Antibody variants against Leucine-rich repeat and death domain-containing protein 1

The target sequence comes from isoform 2 of Leucine-rich repeat and death domain-containing protein 1 (Boreoeutheria): MTQLKELDISNNAIREIPRNIGELRNLVSLHAYNNQISYLPPSLLSLNDLQQLNLSGNNLTALPSAIYNIFSLKEINFDDNPLLRPPVEICKGKQLYTIARYLQRADERDGLQLHS

The starting antibody Fv, with heavy (HC) and light (LC) chains each numbered sequentially: VH: QVQLVQSGAEVKKPGSSVKVSCKASGGIFGNLAIHWVRQAPGQGLEWMGEIIPVDDYTDYNQRFKGRVTITADESTSTAYMELSSLRSEDTAVYYCARTDYGRGLWAMDIWGQGTLVTVSS VL: DIVMTQTPLSLSVTPGQPASISCRSSQSLKDLVGIDDLHWYLQKPGQSPQLLIYEASKRFSGVPDRFSGSGSGTDFTLKISRVEAEDVGVYYCMQDHQSPHTFGQGTKLEIK

This is the structural model for those sequences.
């Protein structure tokens, strides 16, 4: 299982990506489009070989703030999700750099609020 | 300690091309944006474009689009800026600079030493 | 293109006195989170530019606290509370809110 490089679970009725997805340490490609996924588990962020991430057509309202720590990402697709954080205009063009800038700044502002 | 070391000064004729290199040293890995900024003699700073090597992303100032090409070689930690169809008004010092977005700094915190390009007939 | 306008373009200051540099942008530099995409650089004579202030008001590591940045939206100010001889050079504001990234014209600071 840890040797798996490609996982395609698209076009199902999945509501959750397993919380231990990060144990697939060699995963390069994850396709999970057209499901009912509303949350990305933190262990997804430990997939340091991940290059392709397709989560289009799901129920995501936010991306994990630390998604920019997946430096290997080359192809991302979050289309057709009800995203609020980041806004859809940030996600268009599929540039992780732009998404990372927004999320990092949002975290800084939220962190200051937690201290007050 | 991170440094950006640029290639040496060049003298070019109008109509030719120049390619300036910018090598990152001190253990930099690929979560950087590398910017190119020029400064004509006695003038201000002008942004030319950027590359984000890990994303295969480039963005150019439209004033230079068609004449400027920015590339990177991750194996040597080197970025390049090539400016073609040189004119006398392209005489300037050309700087590279980095943004270390992997550390959350979204400004150009380290600059190369600059490369003088002189275009004269 | 976002036009960045600095005033004054030249400033001559007695050591120990304050200095203030204004930067005005042709459009708001505030992003969707509320952060201003405005940065200040100093180019000392014969040197490459160096970062002083980022995101309008944040001092870069190692920058003395006599430097401060303020402002929001379209109007920004860099202040030096007590000018020292080492502060001579040209100060630039810069926006990276949208492409192309643009600089102000520069403000040359000299000691009287």
């Amino acid at each position: 299982m840890t040797q798996l490089k490609e996982l395609d679970i698209s076009n199902n009725a999945i509501r959750e990506i397993p919380r231990n997805i990060g144990e697939l340490r060699n995963l390069v490609s994850l396709h999970a489009y057209n499901n009912q996924i509303s949350y990305l588990p933190p262990s997804l962020l430990s997939l340091n070989d991940l290059q392709q991430l397709n989560l289009s057509g799901n129920n995501l309202t936010a991306l994990p703030s630390a998604i920019y720590n997946i430096f290997s990402l080359k192809e991302i697709n979050f289309d057709d999700n009800p995203l609020l954080r980041p806004p859809v205009e940030i996600c268009k063009g599929k540039q992780l750099y732009t998404i990372a800038r927004y999320l990092q700044r949002a975290d800084e502002r939220d962190g200051l609020q937690l201290h007050s | 300690q991170v440094q950006l070391v640029q290639s040496g000064a060049e003298v070019k004729k109008p109509g030719s091309s120049v390619k300036v290199s910018c090598k990152a040293s001190g253990g930099i890995f690929g979560n950087l944006a590398i910017h190119w900024v020029r400064q004509a003699p006695g003038q201000g700073l002008e942004w030319m474009g950027e590359i984000i090597p890990v994303d295969d992303y480039t963005d150019y100032n439209q004033r230079f689009k068609g004449r400027v090409t920015i590339t990177a070689d991750e194996s040597t930690s080197t970025a390049y800026m090539e400016l073609s169809s040189l004119r006398s008004e392209d005489t300037a010092v050309y700087y590279c600079a980095r943004t270390d977005y992997g550390r959350g700094l979204w400004a150009m915190d380290i600059w190369g030493q600059g490369t003088l390009v002189t275009v004269s007939s | 293109d976002i036009v960045m306008t600095q005033t004054p373009l030249s400033l001559s200051v007695t050591p120990g006195q304050p200095a203030s540099i204004s930067c005005r942008s042709s459009q708001s530099l505030k992003d969707l989170v509320g952060i201003d995409d405005l940065h200040w650089y100093l180019q000392k004579p014969g040197q490459s530019p160096q970062l002083l202030i980022y995101e309008a008001s944040k001092r870069f590591s190692g920058v003395p606290d006599r430097f401060s940045g303020s402002g929001s939206g379209t109007d920004f100010t860099l202040k030096i509370s007590r000018v020292e001889a080492e502060d001579v050079g040209v100060y630039y504001c810069m926006q990276d809110h949208q492409s192309p990234h643009t600089f102000g014209q520069g403000t040359k600071l000299e000691i009287k």

Every structure and binding outcome here is a computer prediction, not a measurement.

Step 1. Problem: Would a variant with HC Ile52 to Glu and LC Asp37 to Tyr outcompete the starting baseline for the target? Solution: No, it is predicted to lose. HC Ile52 rests against target Tyr97, and LC Asp37 forms salt bridges with target Arg101 and Arg105. The variant cannot be placed reliably, but giving up either the hydrophobic contact or the charge could explain the loss.

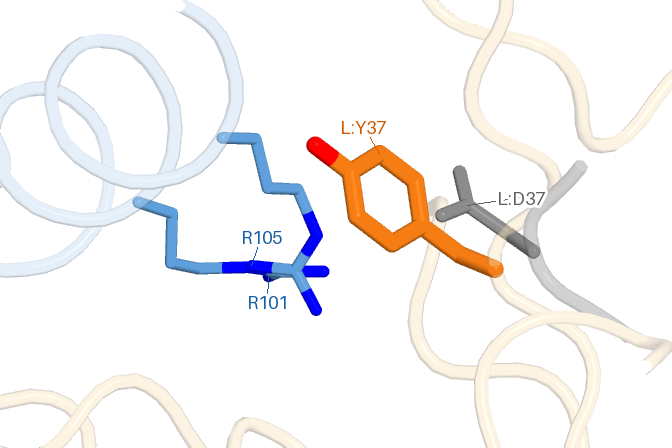
LC Asp37 to Tyr, with the old side chain gray, the new one orange, and target Arg101 and Arg105 blue. Throughout, dashed lines are the polar contacts of just the one model drawn; the discussion ignores those that don't recur across predictions.

Step 2. Problem: Would HC Val54 to Met with HC Trp106 to Glu be expected to raise or lower binding? Solution: Lower it, most likely. HC Val54 only grazes the target, whereas HC Trp106, in CDR-H3, lies against target Tyr97, Ala100, Arg101 and Gln104. No dependable pose emerges, though a small, charged glutamate seems a poor cover for that helical surface.

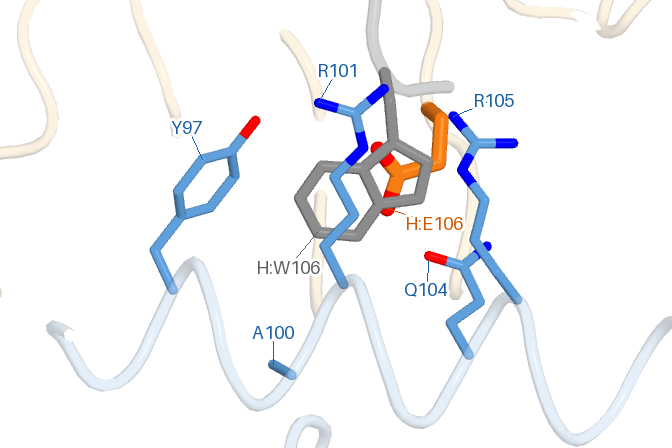
HC Trp106 to Glu, beside target Tyr97, Ala100, Arg101 and Gln104.

Step 3. Problem: Is predicted binding better after HC Phe29 to Trp and HC Trp106 to His, or not? Solution: It is worse. HC Phe29 has no lasting target contact, so suspicion falls on the smaller ring at HC 106. However, the variant's placement is uncertain, and a bulkier HC 29 could also disturb CDR-H1.

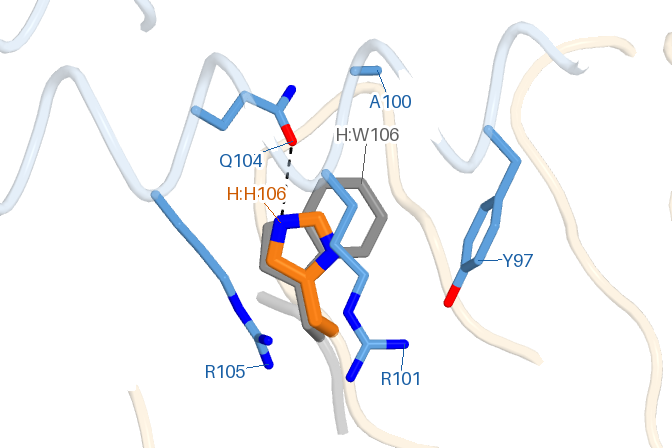
HC Trp106 to His, beside target Tyr97, Ala100, Arg101 and Gln104.

Step 4. Problem: Would the HC Tyr101 to Trp variant outcompete the baseline? Solution: Yes, it is predicted to. In CDR-H3, tyrosine contacts only target Tyr97, while tryptophan also reaches Ala100 and makes a backbone hydrogen bond to Gln104. HC Asp55 gains a hydrogen bond to the target's Tyr97 backbone too. The larger ring probably covers the helix more fully, and this variant becomes the baseline.

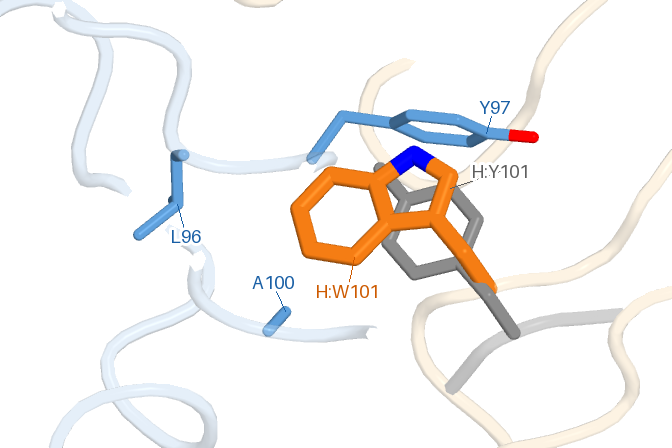
HC Tyr101 to Trp, near target Leu96, Tyr97 and Ala100.

Step 5. Problem: Would HC Tyr57 to Trp be expected to raise or lower binding? Solution: Neither; it would likely stay about the same. Both rings lean on target Gln95 from CDR-H2, so the extra bulk apparently finds nothing more to touch. The baseline stays.

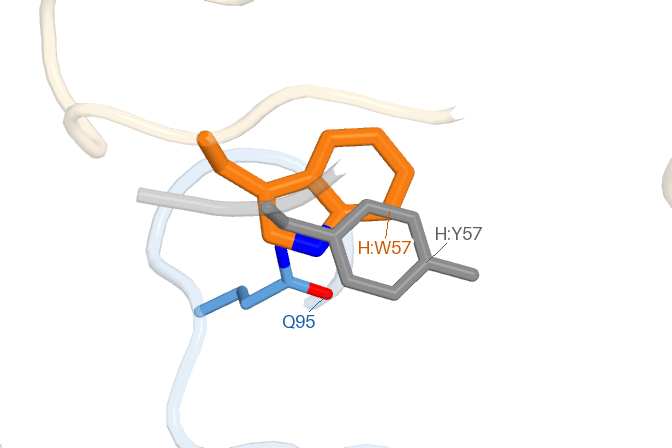
HC Tyr57 to Trp, next to target Gln95.

Step 6. Problem: Is modelled binding better after HC Asp55 to Glu? Solution: No, it is worse. Both acids touch target Gln95 and hydrogen-bond to the backbone of Leu96 and Tyr97, and glutamate even adds packing against Leu96. The contacts do not explain the loss, and the change is dropped.

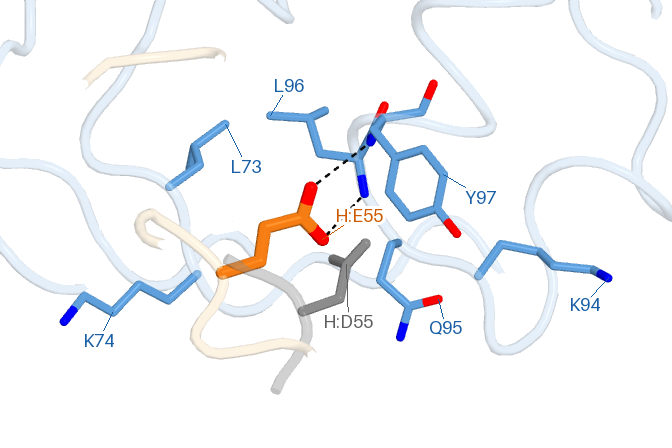
HC Asp55 to Glu, near target Gln95, Leu96 and Tyr97.

Step 7. Problem: Would a variant with HC Trp101 to Tyr and LC Ile35 to Leu outcompete the baseline? Solution: No, it is predicted to lose by a wide margin, with no trustworthy pose. Undoing step 4 presumably sacrifices tryptophan's broader coverage. LC Ile35 sits against target Arg105, and leucine's different branching may add to the cost.

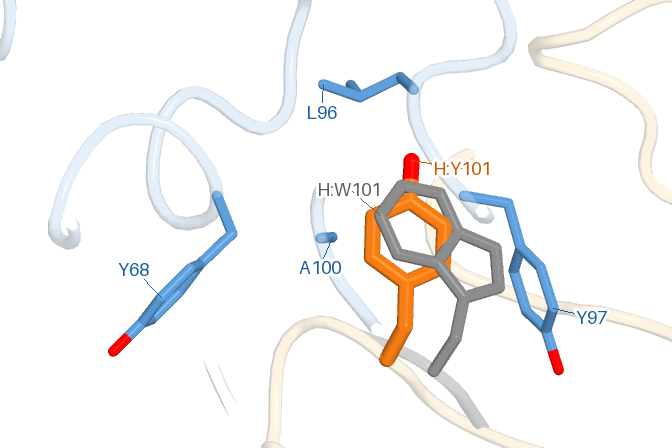
HC Trp101 to Tyr, near target Tyr68, Leu96, Tyr97 and Ala100.

Step 8. Problem: Would HC Tyr57 to Phe with HC Gly104 to Arg be expected to raise or lower binding? Solution: Neither, most likely. Phenylalanine keeps the contact with target Gln95. Where glycine hardly reaches target Gln104, arginine presses against it and Leu114, hydrogen-bonding to the latter's backbone. Possibly offsetting this, HC Trp101 loses its hydrogen bond, and LC Asp37 and LC Asp96 lose their salt bridges to target Arg101. Neither change is kept.

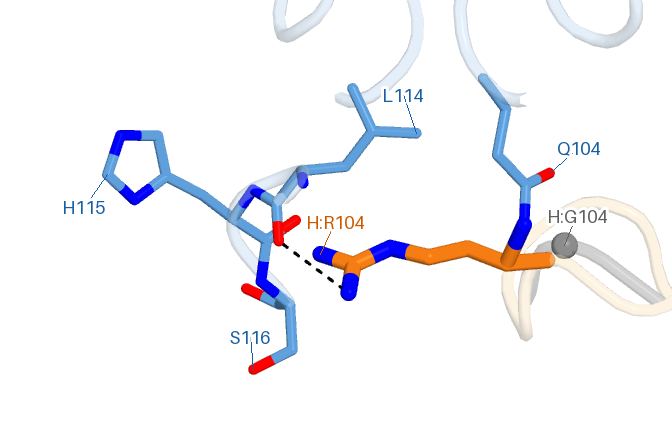
HC Gly104 to Arg, with target Gln104, Leu114, His115 and Ser116.

Step 9. Problem: Is predicted binding better after LC Val33 to Phe and LC Glu55 to Gln? Solution: No, it is about unchanged. Phenylalanine touches target Tyr102, Arg105, Ala106 and Arg109 as valine does, but lacks the backbone hydrogen bond to Arg109. Glutamine removes both an attraction to target Arg105 and a likely repulsion from Glu108, which may cancel. Elsewhere, a contact with target Phe71 appears, while one with Ile90 and a salt bridge to Arg101 disappear. The baseline stands.

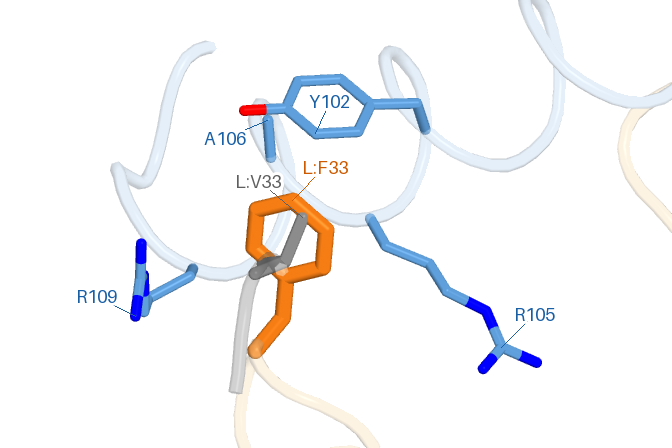
LC Val33 to Phe, among target Tyr102, Arg105, Ala106 and Arg109.

Step 10. Problem: Would the HC Trp106 to Tyr variant outcompete the baseline? Solution: Plausibly not; they are predicted to be evenly matched. Tyrosine misses target Ala100 but still covers Tyr97, Arg101 and Gln104, keeps the Gln104 hydrogen bond and adds one to the Arg101 backbone. A large aromatic that can donate a hydrogen bond seems sufficient. Tryptophan stays.

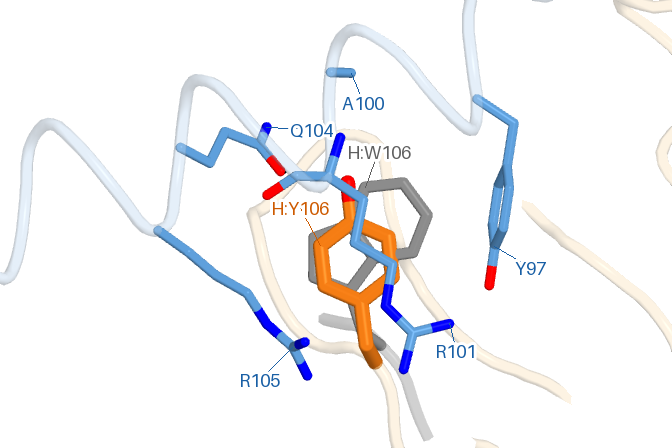
HC Trp106 to Tyr, beside target Tyr97, Ala100, Arg101 and Gln104.

Step 11. Problem: Would HC Gly30 to Asn with LC Ile35 to Val be expected to raise or lower binding? Solution: Raise it, most likely. HC 30 has no stable target contact before or after, and valine at LC 35 meets target Arg105 as isoleucine does. The contacts reveal neither the cause nor which change matters. Both enter the baseline.

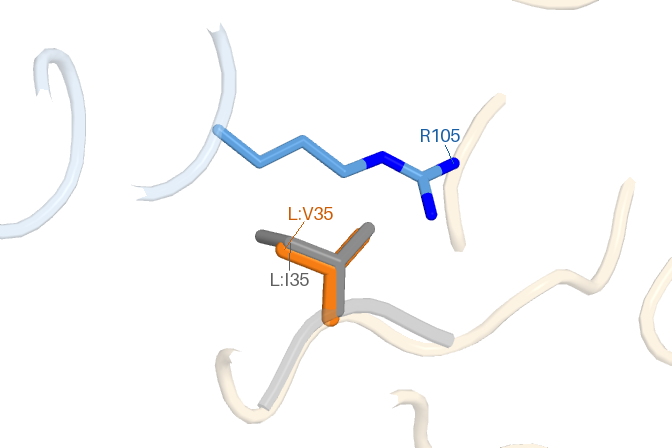
LC Ile35 to Val, next to target Arg105.

Step 12. Problem: Is computed binding better after HC Asn31 to Arg and HC Asp55 to Asn, or not? Solution: Better, yes. In CDR-H1, arginine retains the contact with target Phe71 and adds hydrogen bonds to the backbone of Tyr68, Ile70 and Phe71; its long, donor-rich side chain suits exposed carbonyls. HC Asn55 trades the bonds to the target's Leu96 and Tyr97 backbone for one to Gln95. Meanwhile, HC Ile28 settles against target Phe71, and HC Val54 against target Lys74. Both changes carry forward, though their contributions cannot be separated.

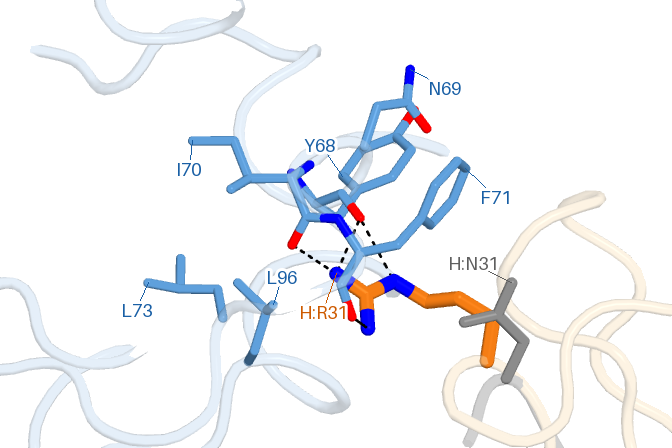
HC Asn31 to Arg, near target Tyr68, Ile70 and Phe71.

Step 13. Problem: Would a variant with HC Tyr57 to Val and LC Leu32 to Lys outcompete the baseline? Solution: Plausibly not; the prediction is roughly a tie. Valine largely lets go of target Gln95, while lysine keeps leucine's contact with target Ile90 and adds Glu89. Either both positions are tolerant or the effects balance. Neither change is adopted.

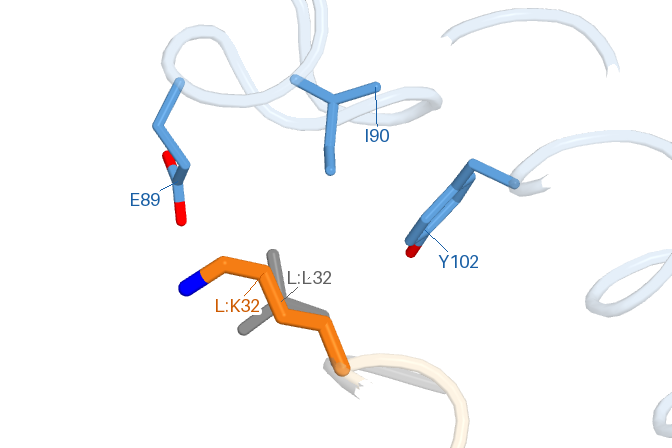
LC Leu32 to Lys, with target Glu89, Ile90 and Tyr102.

Step 14. Problem: Would HC Trp101 to Ile be expected to raise or lower binding? Solution: Lower it sharply, most likely. The backbone hydrogen bond to target Gln104 survives, but packing against Leu96, Tyr97 and Ala100 vanishes. HC Ile28 also leaves target Phe71, and HC Arg31 loses its bonds to target Tyr68 and Ile70. This single change suggests that hydrophobicity cannot replace a broad ring, so tryptophan remains.

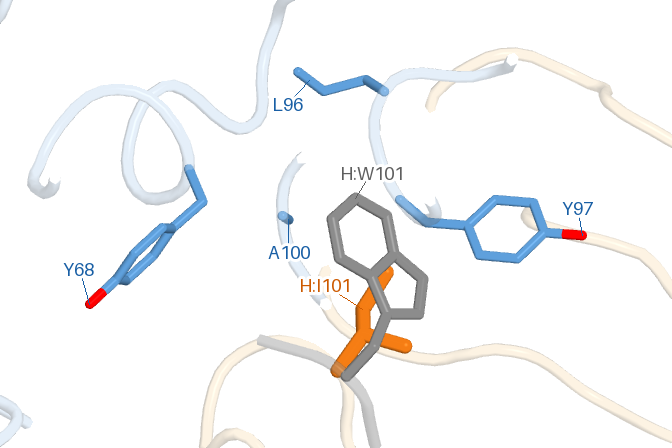
HC Trp101 to Ile, near target Tyr68, Leu96, Tyr97 and Ala100.

Step 15. Problem: Is predicted binding better after HC Val54 to Ser and LC Asp31 to Val? Solution: No, it is far worse. Serine scarcely reaches target Lys74, where HC Val54 rests. Valine at LC 31 touches target Arg105 but cannot form aspartate's salt bridge. LC Leu32 also releases target Ile90, and LC Val33 releases target Tyr102 and Arg105, suggesting that CDR-L1 loosens. The pair is discarded.

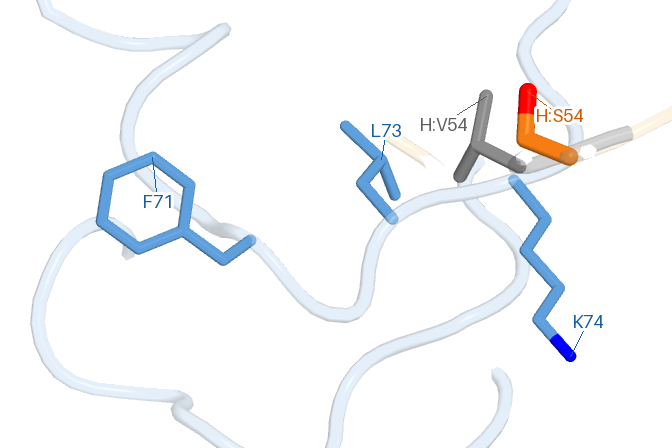
HC Val54 to Ser, beside target Phe71, Leu73 and Lys74.

Step 16. Problem: Would a variant with HC Ile28 to Thr and LC Asp31 to Asn outcompete the baseline? Solution: No, it is expected to lose. Threonine only brushes target Phe71, against which isoleucine packs, and neutral asparagine forfeits the salt bridge to target Arg105. Either loss could be responsible, and the baseline holds.

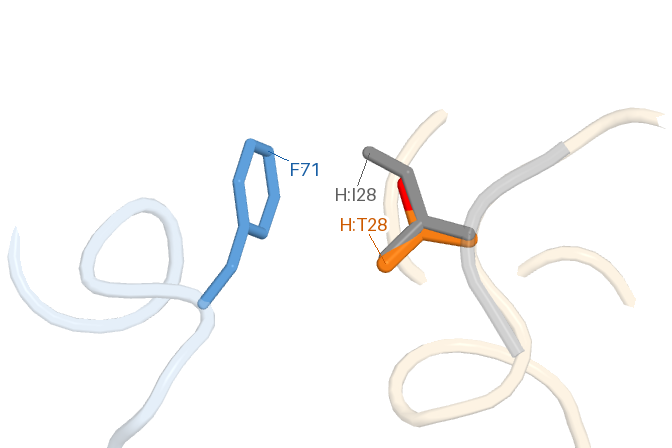
HC Ile28 to Thr, next to target Phe71.

The best design overall is the step 12 variant: VH: QVQLVQSGAEVKKPGSSVKVSCKASGGIFNRLAIHWVRQAPGQGLEWMGEIIPVNDYTDYNQRFKGRVTITADESTSTAYMELSSLRSEDTAVYYCARTDWGRGLWAMDIWGQGTLVTVSS VL: DIVMTQTPLSLSVTPGQPASISCRSSQSLKDLVGVDDLHWYLQKPGQSPQLLIYEASKRFSGVPDRFSGSGSGTDFTLKISRVEAEDVGVYYCMQDHQSPHTFGQGTKLEIK

It carries HC Gly30 to Asn, HC Asn31 to Arg, HC Asp55 to Asn, HC Tyr101 to Trp and LC Ile35 to Val. It is predicted to bind far better than the start, with moderate confidence in the modelled interface.

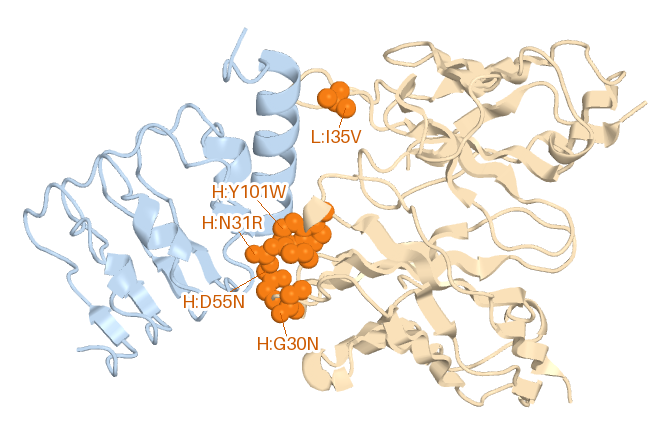
The final complex, with the target pale blue, the binder pale orange, and side chains that differ from the start as orange spheres.

What does this target want from a binder? The predictions favor large aromatics against the target helix spanning Leu96 to Gln104: tryptophan at HC 101, and tryptophan or tyrosine at HC 106. They also favor acids at LC 31 and LC 37 facing target Arg105, with valine at LC 35 alongside. Around target Phe71 and Lys74, the preferred combination is arginine at HC 31 and hydrophobic residues at HC 28 and HC 54, accompanied by asparagines at HC 30 and HC 55. The preferences beyond the two aromatics rest on paired changes, so they are less certain.

HC 57, LC 32 and LC 33 appear more forgiving. The predictions argue against shrinking HC 101 or placing glutamate at HC 55 and, more tentatively, against glutamate or histidine at HC 106 and removing the charge at LC 31 or LC 37.